The target is a UspA domain-containing protein from Mollusca.

Target sequence: MAEQRNVLIAMDESHHSDDAFQFYMRNVHRKTDHVVLLYVPEYHTIIQSPMVMTDVSVVTDLLQEEEKRIKGFLEQLGQKLKAAGIGGKVKSVGGTPGEVICKVTNDEQAHLVVIGSRGMGTIRRTLLGSVSDYIMHHSHVPVLVCKHPDTHKH

Starting minibinder sequence: MKIFFLGKLKVVMFKSNGELILIIVRKDENNKDPEPWYFIDVFDGNGKLLQTLYVADSSLRKDFDMVLKQYKLTKEERERVIKELEI

The two are predicted to dock like this:
């Protein structure tokens, strides 16, 4: 009779987001959670060229150009879900991190948003950062902001 | 709206709000788990990657349908795309 809870966890390549994920798993997680691991690249690929959408080679070129960096990281995030045995998915959305996180929260009907206090941008200023501050002011659901948790617990 | 296969790739192209959208679905061949996982890539008409989903086979249809809905395809159009791409 347990109801599914949707949890959105913002991830990047830093250890801060991984620590936030581990904190969630250790202290917050419920068996019925569906977890969305969301990556928001800070810099979009800035290839601004007109495309002629005519054939196969355009599709192939697009996949080759984007496949290496982003896909590898998304596979790593998928492994986190698989290793933890939890239901969920991985999503990467380009844009302004705070805005994207809030939009995806709504799109995924998340009940909880989990973020690290740093590493979610190029600016390192405060414990909360500008991204965390934006999310706390604009989110309609609870936000858990994780400061760097205790190291190596087990 | 163009719906086609390109080898192992499943492709749909359409206009949404006057913008060309290209969505590509492909199996992750590097995945070694018993359950297959898939990438869903969404590009705009300039070739900019807008979003990528990485999802398990068991949720592929639901997640793909949500992406089509995000880009304002009607229920009939979404069902047609899913059927023609065998998702």

Every structure and outcome below is a computed prediction, and none comes from an experiment.

## L53F in strand 5

Does predicted binding survive the replacement L53F intact? No, it weakens sharply. In the starting binder, L53 rests against the target's K91, but with phenylalanine there, no reliable bound arrangement emerges. The rigid ring may be too bulky for this spot. The starting sequence remains the template, the best design so far and the one each new mutant is built on.

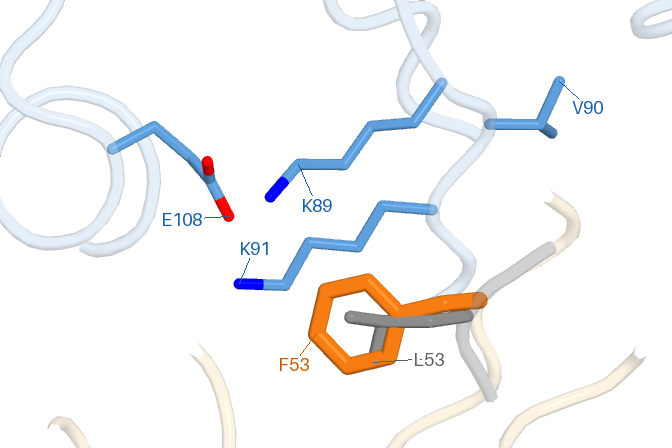
L53F beside target residues K89, V90, K91 and E108, with the old side chain in gray, the new one in orange and the target's residues in blue. Here and below, any dashes link polar atoms that lie close in one sampled model; the discussion ignores those that don't recur across predictions.

## I24V in strand 3

If I24V is the only difference from the template, does predicted binding stay the same? Yes, just about. Valine is one carbon smaller than isoleucine but keeps the branched, oily character that suits a strand, and it still reaches V59 and L63 on the target's helix. Nearby, the binder's L22 trades target M53 for V59. The template keeps I24.

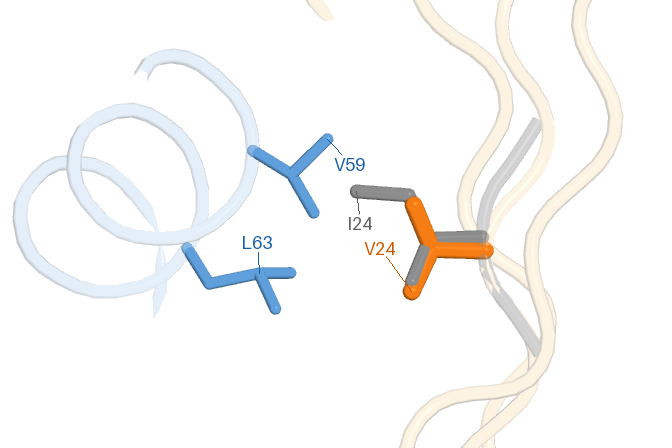
I24V with the target's V59 and L63.

## T52Y in strand 5

Does T52Y damage modelled binding? It does; binding suffers. The binder's T52 pairs backbone to backbone with target S92 while its side chain meets target K71 and L74. Tyrosine preserves the pairing and the L74 contact but gives up K71, and the binder's D28 loses touch with target E75. New contacts form elsewhere, yet the large ring probably fits less well than compact threonine where the target's strand and helix meet. T52 stays.

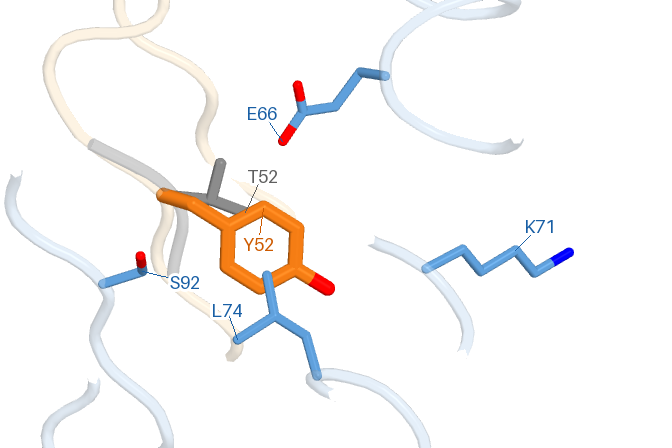
T52Y among target residues E66, K71, L74 and S92.

## G45L in a loop

For predicted binding, is the G45L mutant an upgrade or a downgrade? Neither; it is a sideways move. The binder's G45 only grazes target M51, whereas leucine forms a backbone hydrogen bond with it. Meanwhile, the salt bridge from binder R26 to target E67 disappears. The gain and loss may offset each other, or both may matter little. The template is unchanged.

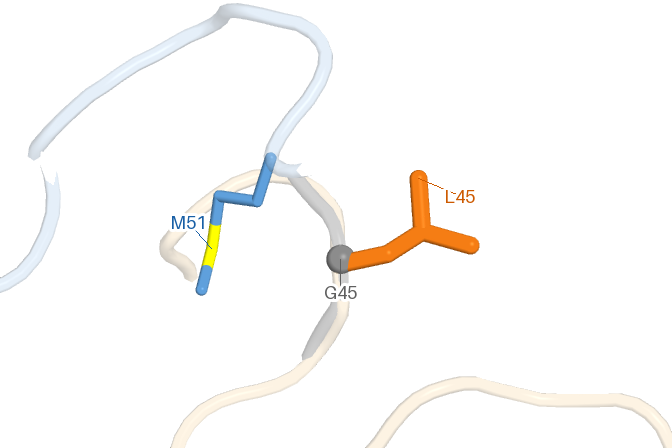
G45L next to the target's M51.

## L6K in strand 1

Is computed binding gained or reduced with L6K? Gained. The binder's L6 lies against target V56 and V59. Lysine keeps only V56, and the bridge from binder R26 to target E67 is lost, so the contacts do not explain the improvement. Perhaps the position is partly exposed and suits a side chain with a greasy stem and a water-loving tip. L6K joins the template.

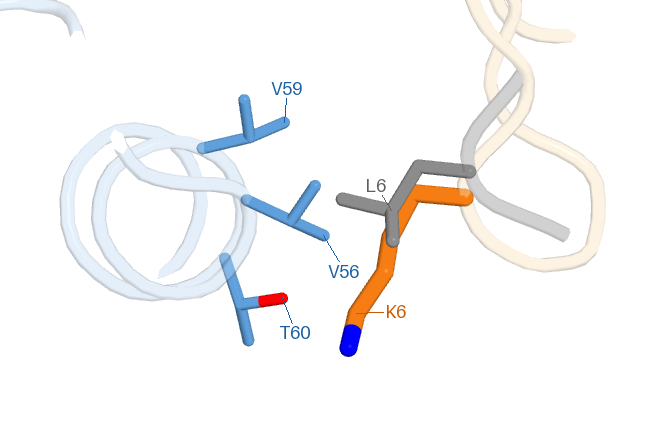
L6K with target residues V56, V59 and T60.

## D41F in strand 4

Does predicted binding come through D41F intact? No, it falls steeply. The binder's D41 sits among charges, forming a salt bridge with target K71 while lying close to the like-charged E66. With phenylalanine, the binder can no longer be placed on the target with confidence. A large nonpolar ring is probably a poor match for such polar surroundings, and the replacement is dropped.

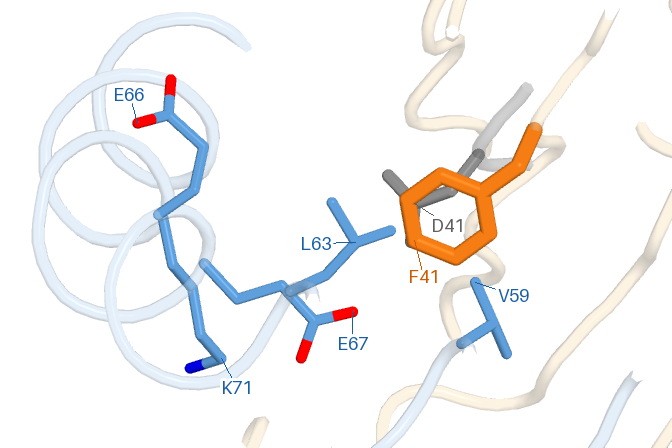
D41F amid the target's V59, L63, E66, E67 and K71.

## F64L in helix 1

With F64L as the only change to the template, is binding expected to stay the same? Yes, roughly. Neither phenylalanine nor leucine makes lasting contact with the target from this position, and both are hydrophobic. The binder's L9 picks up target T60, to no evident benefit. F64 is retained.

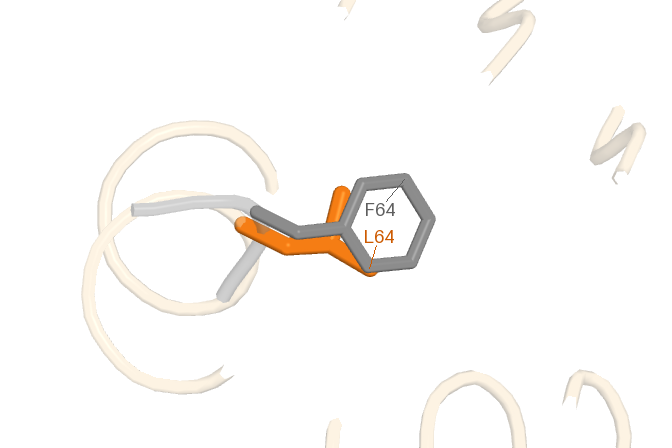
F64L, with no target residue near enough to draw.

## Y54K in strand 5

Does Y54K harm predicted binding? It does, and severely. The binder's Y54 lays its ring against L74, E75 and G78 on the target's helix and V90 on the target's strand, and also pairs with the backbone of V90. The lysine mutant yields no dependable complex. A thin, flexible chain presumably cannot fill the broad space that the ring covers. The template keeps Y54.

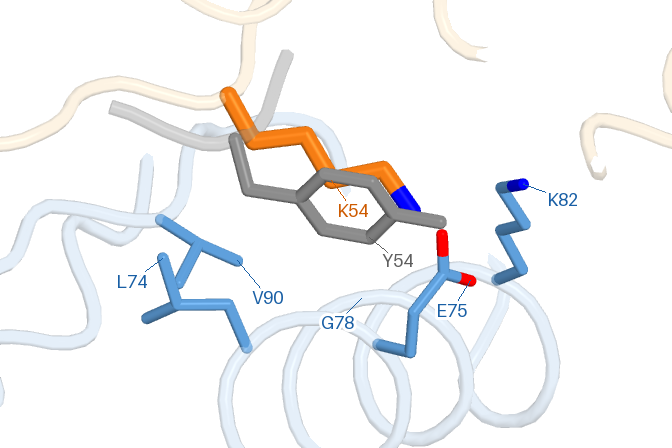
Y54K with target residues L74, E75, G78, K82 and V90.

## T52Y alongside K6

Now that the template carries K6, is T52Y an upgrade or a downgrade for modelled binding? A large downgrade. Tyrosine again keeps target S92 and L74 and loses K71, this time also touching E66. Despite some new contacts, binder W37 parts from target G78 and binder F39 from target E75. This suggests that the extra bulk disturbs the way strand 4 lies on the target's helix. T52 remains in place.

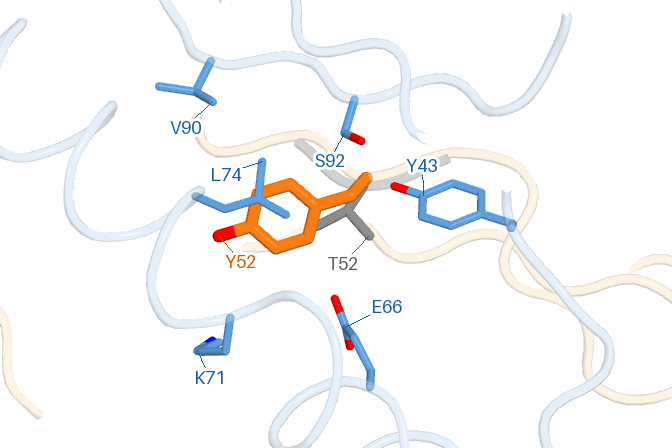
T52Y surrounded by the target's Y43, E66, K71, L74, V90 and S92.

## K2R in strand 1

Is predicted binding gained or reduced with K2R? Neither; it is essentially unchanged. The binder's K2 merely brushes target T54, and arginine brushes M53 instead. The contact between binder K6 and target V56 also lapses. Exchanging one positive side chain for another at the fringe of the interface seems to matter little, and K2 stays.

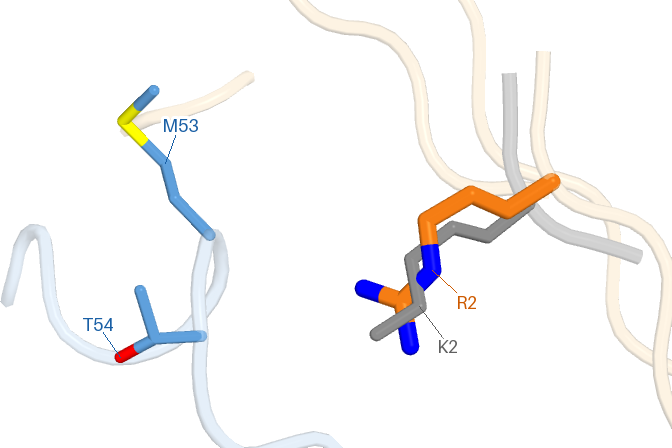
K2R near target residues M53 and T54.

## K27E in strand 3

Does computed binding survive the charge reversal K27E? Yes, and it improves. Neither residue holds a steady contact with the target, so the effect is probably indirect. Binder Y54 gains a hydrogen bond to target K82, while binder D33 loses its salt bridge to that same lysine. The altered charge may help the neighbouring loop or sheet settle, though the contacts give no firm reason. The template now carries L6K and K27E.

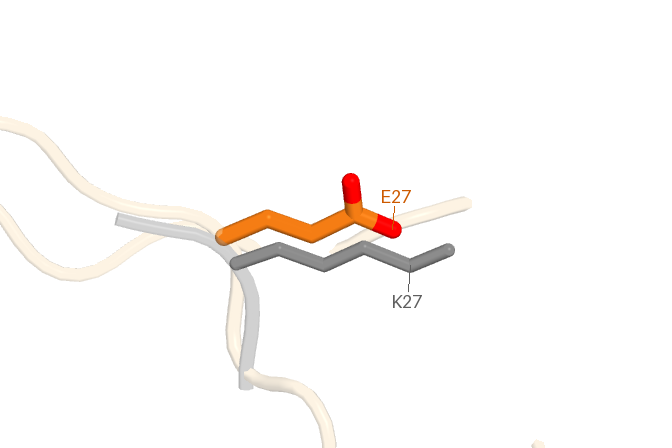
K27E, with no target residue close enough to appear.

## K6I in strand 1

If K6I alone separates a mutant from the template, does predicted binding remain the same? No, it decreases. In this template, K6 only skims target S57. Isoleucine settles against target V56 and V59, and binder L9, M13 and I24 gain hydrophobic contacts, although binder F43 loses target L63. The added packing does not account for a worse result. Since leucine also trails lysine here, the position appears to prefer a polar residue. K6 is kept.

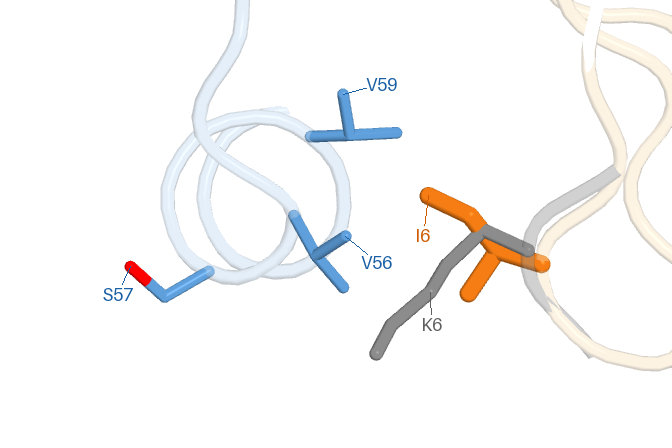
K6I beside the target's V56, S57 and V59.

## L68M in helix 1

Is L68M expected to damage binding? It isn't; predicted binding is stable. This binder position has no persistent contact with the target as either leucine or methionine, and the rest of the interface is undisturbed. The two side chains are similarly sized and nonpolar, which probably makes the exchange easy to absorb. The template retains L68.

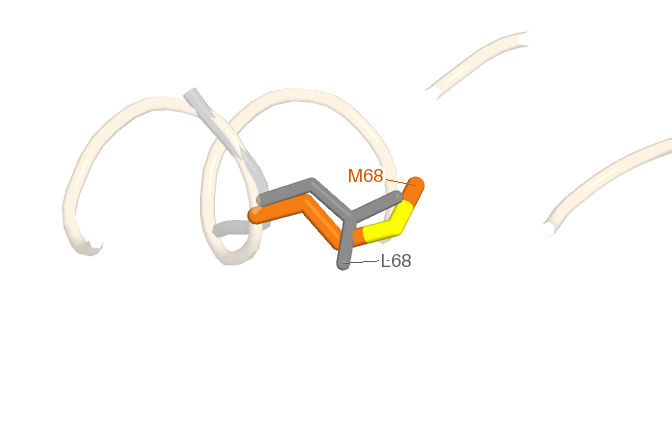
L68M, with no target residue within drawing range.

## D41T in strand 4

For predicted binding, is the D41T mutant an upgrade or a downgrade? An upgrade. In the current template, D41 lies near target E67, placing negative charges side by side. Threonine removes the binder's charge, nestles against target E66 and hydrogen-bonds to it. Binder L9, M13 and I24 also gain contacts with target L63, M53 and V59, respectively, while binder F43 loses L63 and binder Y54 loses target L74.

Removing the charge is unlikely to be the whole story, because phenylalanine does that too and fares badly. The site seems to suit a small, neutral, polar side chain. D41T enters the template.

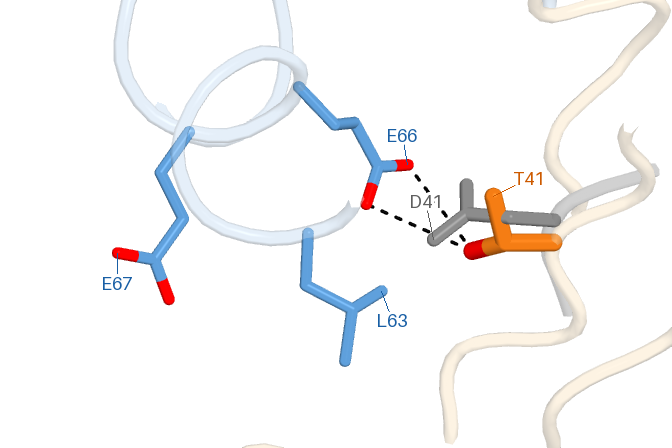
D41T with target residues L63, E66 and E67.

## D33S in a loop

Is modelled binding gained or reduced with D33S? Neither; it hardly moves. The binder's D33 leans on target K82, which the shorter serine scarcely reaches. Hydrogen bonds from binder T41 and T52 to target E66 vanish as well, suggesting that neither they nor the loop contact are essential. D33 stays.

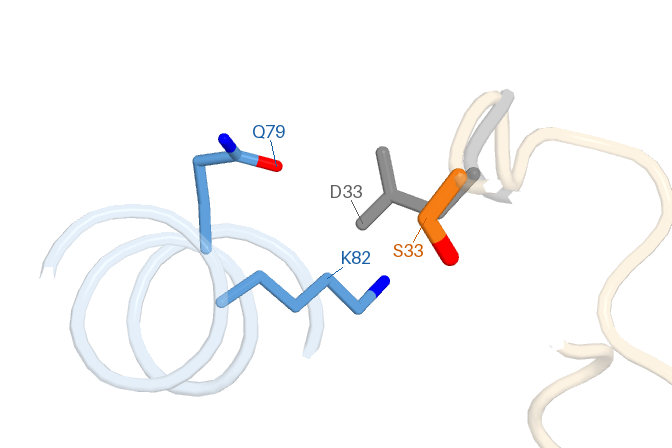
D33S near the target's Q79 and K82.

## K6H in strand 1

Does predicted binding survive K6H intact? Yes, it holds about level. Histidine touches target V56, just as lysine does in the current template. Because histidine is polar but usually uncharged, the result hints that polarity matters more here than a full positive charge. The template continues with K6.

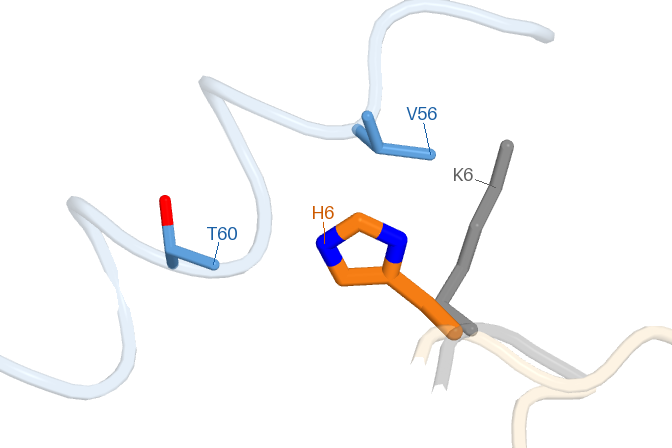
K6H with target residues V56 and T60.

## M13K in strand 2

If M13K is the only difference from the template, does computed binding stay the same? No, it drops a long way. The binder's M13 makes a nonpolar contact with target M53. Lysine instead hydrogen-bonds to the backbone of M53, and the binder shifts on the target. Binder L9, I24 and R26 all lose target L63, while new contacts form with target V52 and V56. A charge in this oily patch probably drives the rearrangement. M13 is kept.

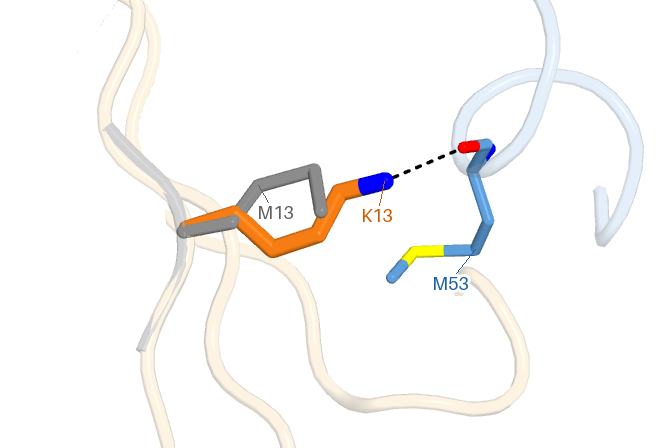
M13K beside target M53, with the old binder overlaid on the new pose.

## The best design and what the target favors

The best design carries L6K, K27E and D41T, and it is predicted to bind far better than the starting sequence.

Final sequence: MKIFFKGKLKVVMFKSNGELILIIVREDENNKDPEPWYFITVFDGNGKLLQTLYVADSSLRKDFDMVLKQYKLTKEERERVIKELEI

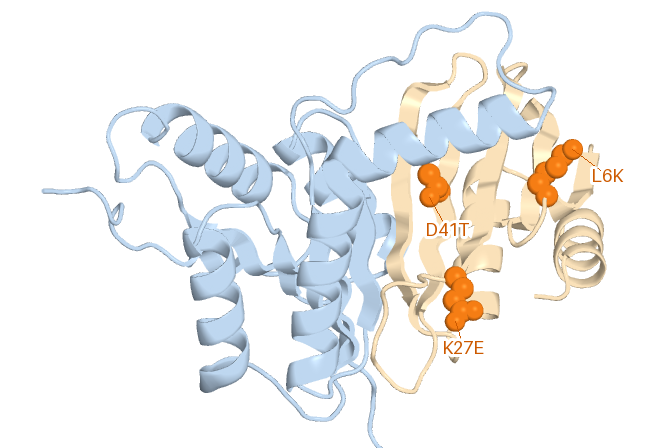
The whole final complex, with the target in pale blue, the binder in pale orange and the side chains that differ from the start as orange spheres.

The predictions favor a binder that pairs a strand with the target's own, here through backbone bonds from binder L50, T52 and Y54 to target G94, S92 and V90. Along that strand, they prefer compact threonine at 52 and leucine at 53 over the aromatic replacements tried, but a tyrosine ring at 54 over lysine. Binder W37 and F39 add aromatic contacts along the target's helix, and binder D63 forms a salt bridge with target K89, though no mutant tests these positions.

The target's M53, V59, L62 and L63 offer a hydrophobic surface, met by binder L9, M13, L20, I24 and F43. Valine is tolerated at 24, whereas lysine at 13 is costly. Facing the target's acidic E66 and E67, binder position 41 does best with small, neutral threonine. Position 6 favors polar lysine or histidine, and position 27 favors glutamate over lysine despite making no steady contact.

For predicted binding, the things to avoid are bulky rings at binder positions 41, 52 and 53, lysine at 13 or 54, and a purely greasy side chain at 6.